# A nanobody against a bacterial ATP-binding protein

The target, a bacterial ATP-binding protein or one domain of it: MNGGKISFEFRSSLSELDKLHQNLEELGKSLGMSKKTIFQINLAIEEVLSNIILYGYTDKAEHWIKITIWDQNRTLNIRIEDDGIPFNPVEAKVPDLECSLEERQIGGLGCHIMKSLMDDIVYKRLGNKNVLTMKKTIEDT

The starting nanobody: DVQLQASGGGSVQAGGSLRLSCVASQNIENFYSMGWYRQVPGSQRERVALIFKEFNLYAGSVEGRFTISRDNAKNSIYLQMNNLKPEDSAVYYCRAANGDDYWGQGTQVTVSS

Folding the sequences together gives this model.
Amino acid sequence: MNGGKISFEFRSSLSELDKLHQNLEELGKSLGMSKKTIFQINLAIEEVLSNIILYGYTDKAEHWIKITIWDQNRTLNIRIEDDGIPFNPVEAKVPDLECSLEERQIGGLGCHIMKSLMDDIVYKRLGNKNVLTMKKTIEDT
Amino acid sequence: DVQLQASGGGSVQAGGSLRLSCVASQNIENFYSMGWYRQVPGSQRERVALIFKEFNLYAGSVEGRFTISRDNAKNSIYLQMNNLKPEDSAVYYCRAANGDDYWGQGTQVTVSS
């Protein structure tokens, strides 16, 4: 049954981020999340989306990003799909488990922060899409 | 202030059905979330079903058996409960959120073996 998943679609534009933050705030409150957990999730998602928007595309065409969210046993699952160039923040070898590809001026510290905020992160490249799935345990208010 | 009036509870045999109603004193389009919670004495209130914007969400224990719905013209949400089990027995509360939380008084559901 598809009633357990919530989806948002956005243009690949930074102007979409404020709307996303409002939706995530309202969703987090509806699911009984603490303010701290909501803030951490917003920060992690913003970092991933900023990287896709700023560095994921080499053309000027309009691209769409899909975010799917579901709660399973007090674990929030967040899947972000984009059709940008391949980028895996998890796969590259890093001795201290940092973002694996490199520190970026804008996104590199953000990948590090994202990995410190989430309990699990899995990346796959499926055809022309990047699929990143993050998990966060929900602390109740 | 917002008032929520829950109704439709009662006693039913296991396998039976009930439909709960919650009527709001304001236009329900003003809430980003409405839903049903339940509580047995001595336990915490648990989420059963939730409407978040255009999405419906269910607790795993009721998925496939319960259906939440909305009628904006009647300022109401509903919970259709099918194939009821004794463990579904509880006081059911409706909730609405628009930045603040509002709760109804509750309606008793009792499911006999």

Numbering runs sequentially along each chain and follows no antibody scheme. The site combined a target helix, including N23 through L31, with strand residues such as I6, S7 and D71. In the binder's CDR2, F52 lay against target I6, E26 and L27, while framework R47 formed a salt bridge with target D71. All structures and outcomes here were computed, and none was measured.

## The CDR2 face and its neighbours

The first variant was F55->Y, at a binder ring resting on target I6 and S7. It was predicted to be tolerated, and the starting sequence remained the working design. Tyrosine touched target N2 and I6 and hydrogen-bonded to the S7 backbone, with no evident net benefit.

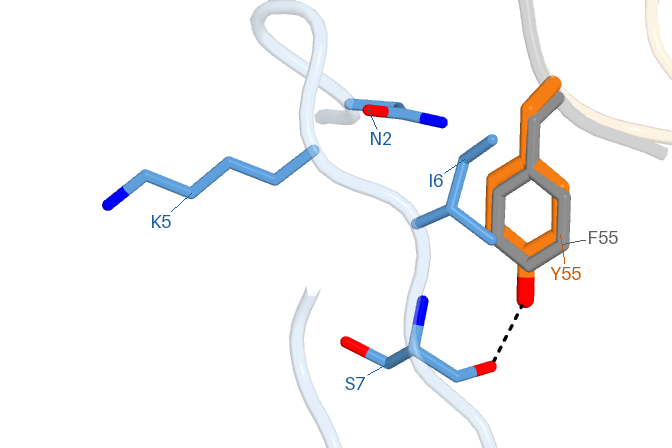
F55->Y near target N2, I6 and S7, with the old side chain gray, the new one orange and target residues blue. The close-ups each come from a single predicted structure, whose polar contacts are dashed; the text counts only contacts that most of the models share.

S33->I + F52->Y changed a serine hydrogen-bonded to target S30 and the ring spanning I6, E26 and L27. Predicted affinity fell sharply. The binder could not be placed with confidence, so the contacts offered no explanation.

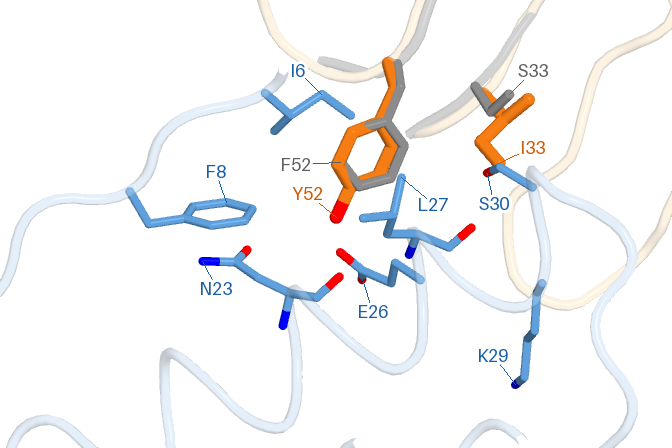
S33->I + F52->Y laid onto the earlier pose, near target I6, E26, L27 and S30.

F55->Q + G99->K replaced the ring on target I6 and S7 and a CDR3 glycine with no stable contact. The pair scored above the starting sequence and became the working design. Q55 touched target I6 and bonded to the S7 backbone, binder F52 gained target F8, and K99 found no lasting partner. Tyrosine had made the same backbone bond, so glutamine's slimmer shape may have mattered, although neither mutation was tested alone.

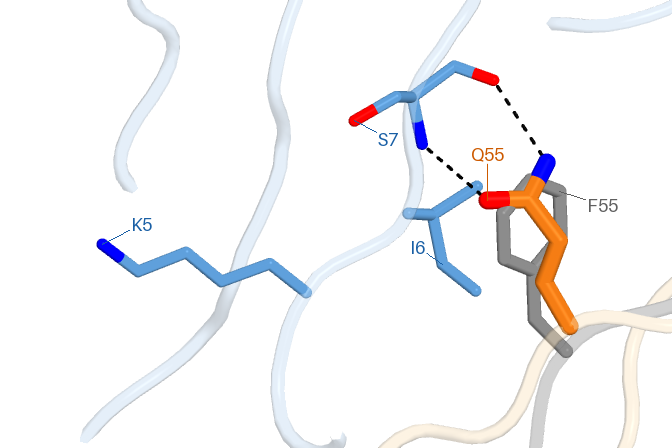
F55->Q beside target K5, I6 and S7.

L57->M + N98->G altered a leucine touching target G4, K5, I6 and W70, and an asparagine without a steady partner. This brought a predicted gain, and both mutations were carried forward. M57 exchanged target K5 for L31, while binder Y37 lost a bond to the target S30 backbone. Flexible methionine may have fitted this hydrophobic patch better, but G98 could also have contributed.

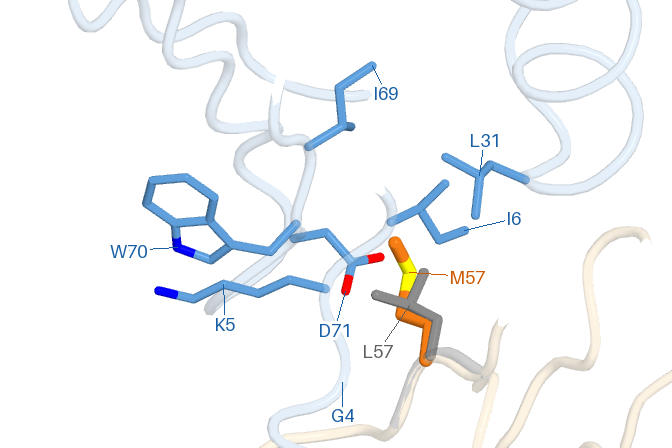
L57->M among target G4, I6, L31 and W70.

M57->K then replaced that methionine, which lay against target G4, I6, L31 and W70. The predicted loss was large, and M57 stayed. No reliable binding arrangement emerged, plausibly because burying a charge among hydrophobic side chains is costly.

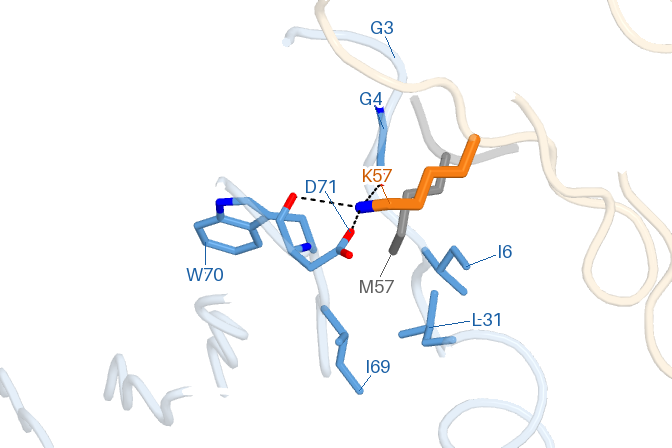
M57->K near target I6, L31 and W70.

## Along the target helix

Y32->A + K53->H changed both a tyrosine resting on target E26 and a lysine that salt-bridged E26 and hydrogen-bonded to N23. The variant scored below the working design. A32 still touched E26 and H53 hydrogen-bonded to it, but the salt bridge and the N23 bond were gone. Losing those links, the ring's broad surface, or both could explain the result.

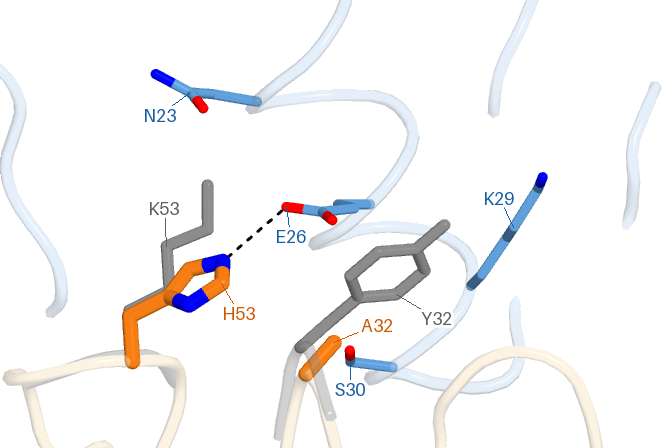
Y32->A + K53->H facing target N23 and E26.

In CDR3, A97->L enlarged a residue that only grazed target S30. Predicted affinity rose, and L97 joined the working design. Leucine lay against target K29 and S30, although binder R47 and R95 lost bonds to the backbone of target L31 and K29, respectively. A larger aliphatic side chain may suit this spot, but the mixed contact changes left the reason uncertain.

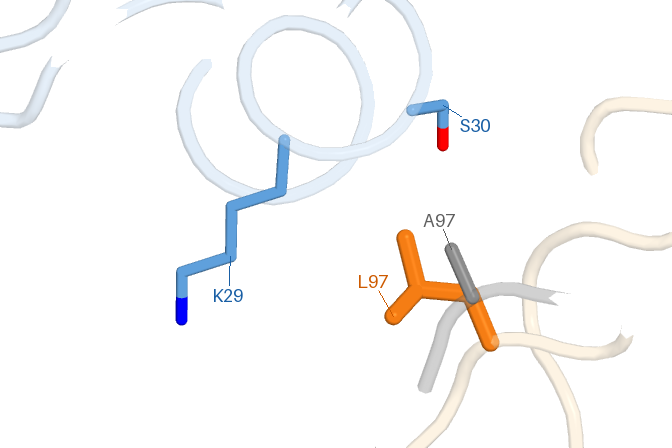
A97->L beside target K29 and S30.

R95->H + L97->Y replaced an arginine bonded to the target S30 backbone and the leucine on K29 and S30. The combination was predicted to be damaging. Y97 kept leucine's partners, whereas H95 merely brushed S30. The lost backbone bond was a plausible cause, though tyrosine's bulk could not be excluded.

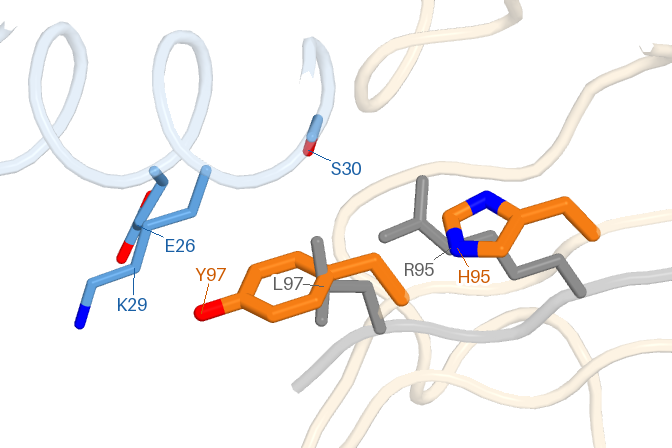
R95->H + L97->Y near target E26, K29 and S30.

Y32->E + L50->I changed the ring on target E26 and a leucine lightly touching S30 and L31. It scored far below the working design. I50 remained in marginal contact, while E32 put a negative charge beside target E26. Removal of the ring, compounded by repulsion, seemed the likelier cause.

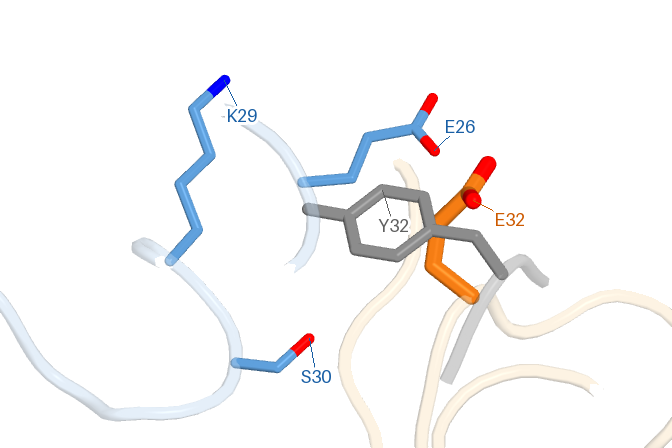
Y32->E beside target E26, K29 and S30.

## Across the helix and strands

N56->L + L97->V altered an asparagine skimming target G4, K5 and I6, and the leucine on K29 and S30. Predicted affinity was essentially unchanged, so the working design was retained. L56 stayed peripheral and V97 had no persistent contact, but binder Y37, Q44 and R47 gained hydrogen bonds to the target. These may have compensated, or leucine's packing may have been dispensable.

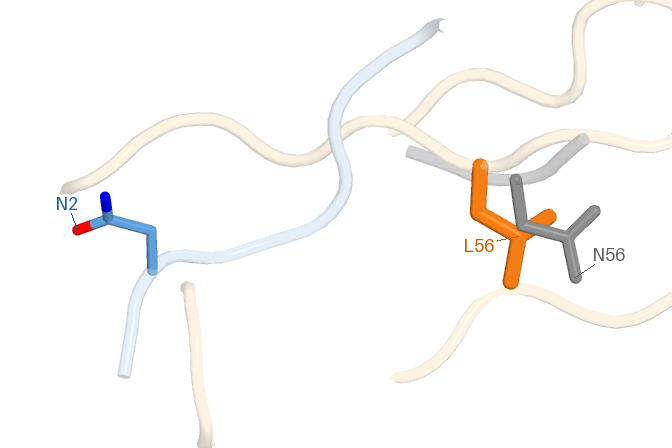
N56->L shown with target N2.

Y32->K + F52->Y exchanged the tyrosine on target E26 and the phenylalanine on I6, F8, E26 and L27. A large predicted loss followed. Yet K32 formed a salt bridge with E26, and Y52 kept the ring's partners while bonding to E26 and the N23 backbone. The contacts did not explain the loss, though stripping water from the new polar groups may have cost more than their bonds repaid.

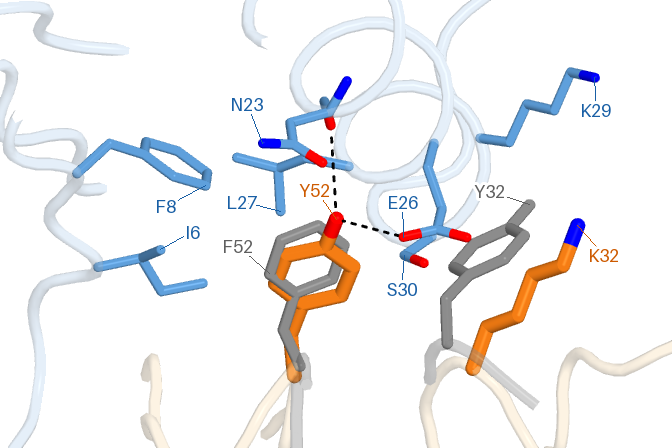
Y32->K + F52->Y among target I6, F8, N23, E26 and L27.

Y32->K + Q55->L again replaced the ring on target E26, this time along with the glutamine touching I6 and bonded to the S7 backbone. Predicted affinity fell steeply. The binder shifted, with L55 against target I6, L27 and W70, and binder R47 and K53 both lost their salt bridges. Leucine may have drawn the loop toward hydrophobic surface at the expense of those pairs, though K32 could share responsibility.

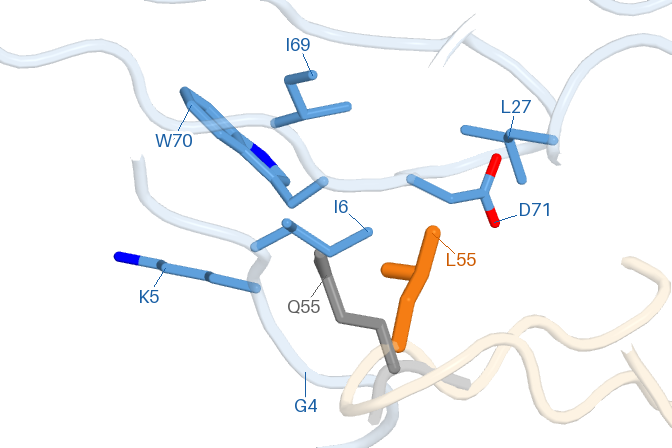
Q55->L near target I6, L27 and W70, with the old binder laid onto the new pose.

Y32->D changed only the ring that rested on target E26. This mutation was predicted to be damaging. Aspartate lost the packing and brought a like charge near E26. Since variants carrying alanine, glutamate or lysine here had also fallen, the ring itself probably mattered, beyond any effect of charge.

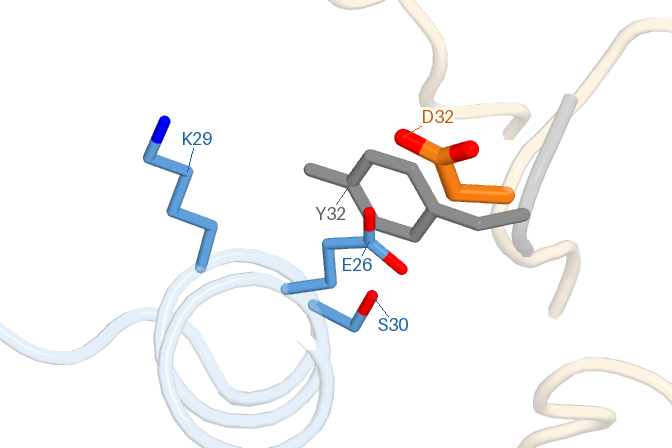
Y32->D next to target E26, K29 and S30.

## Around target S30 and L31

L50->Y + F52->Y replaced the leucine grazing target S30 and L31 and the ring on I6, F8, E26 and L27. The variant scored far below the working design. Its placement on the target was uncertain, leaving crowding or a poorly accommodated hydroxyl as conjectures. Every variant containing Y52 had fared much worse, but each had also carried another mutation.

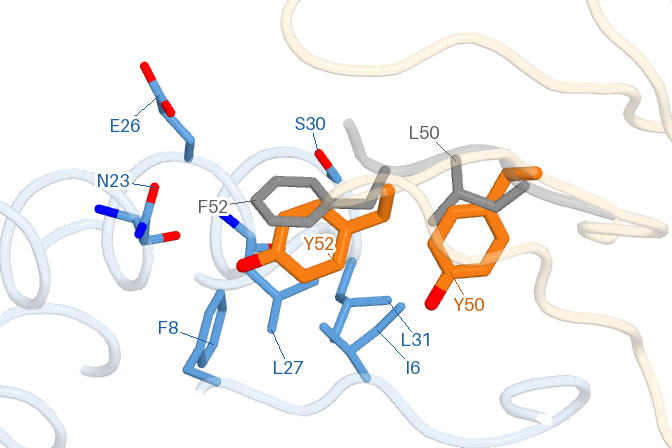
L50->Y + F52->Y laid onto the earlier pose, near target I6, F8, L27, S30 and L31.

L50->F + R95->N changed the same lightly engaged leucine and the arginine bonded to the target S30 backbone. The result was a predicted loss. F50 settled against target S30 and L31, but N95 made no steady contact. As with histidine, the shorter side chain apparently could not reproduce arginine's bond, although the two mutations were not separated.

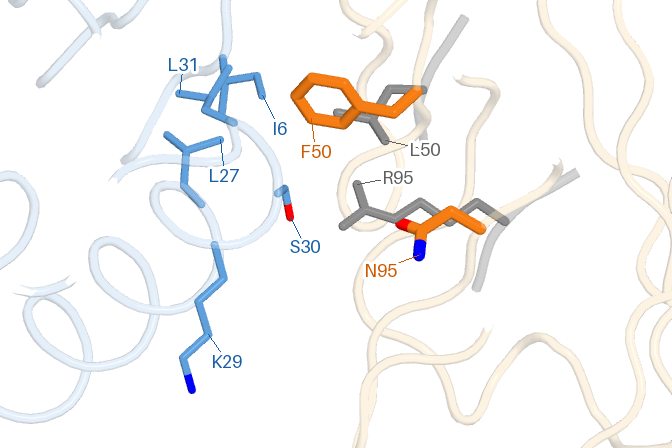
L50->F + R95->N near target K29, S30 and L31.

## The whole interface

The best design carried F55->Q + L57->M + A97->L + N98->G + G99->K. It scored far above the start, with moderate confidence in its predicted interface.

Its sequence: DVQLQASGGGSVQAGGSLRLSCVASQNIENFYSMGWYRQVPGSQRERVALIFKEQNMYAGSVEGRFTISRDNAKNSIYLQMNNLKPEDSAVYYCRALGKDDYWGQGTQVTVSS

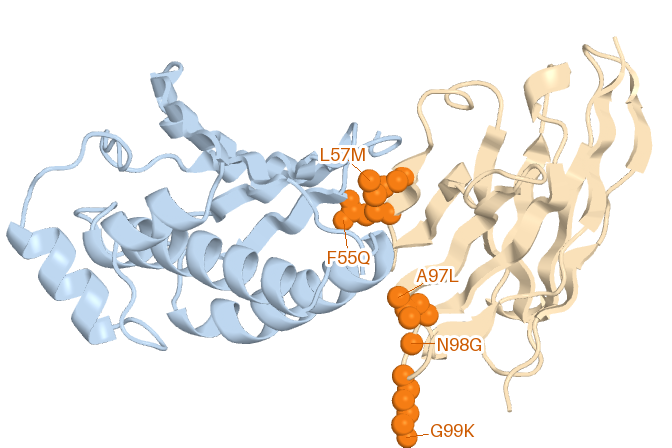
The final complex, with the target pale blue, the binder pale orange and side chains that differ from the start as orange spheres.

Against the target's hydrophobic surface around I6, F8, L27 and L31, the predictions favored nonpolar binder residues: phenylalanine at 52 and methionine at 57, with polar Q55 alongside bonding to the target S7 backbone. Along the helix, they favored an aromatic Y32 and a positive K53 at target E26, hydrogen bonds from S33 and the long R95 to target S30, and an aliphatic residue such as leucine at 97. Framework R47 supplied the salt bridge to target D71.

The clearest things to avoid were lysine at binder position 57 and aspartate at 32. Paired mutations also argued, less directly, against other replacements of Y32, tyrosine at 52, histidine at 53, leucine at 55, aromatic rings at 50 and shorter side chains at 95.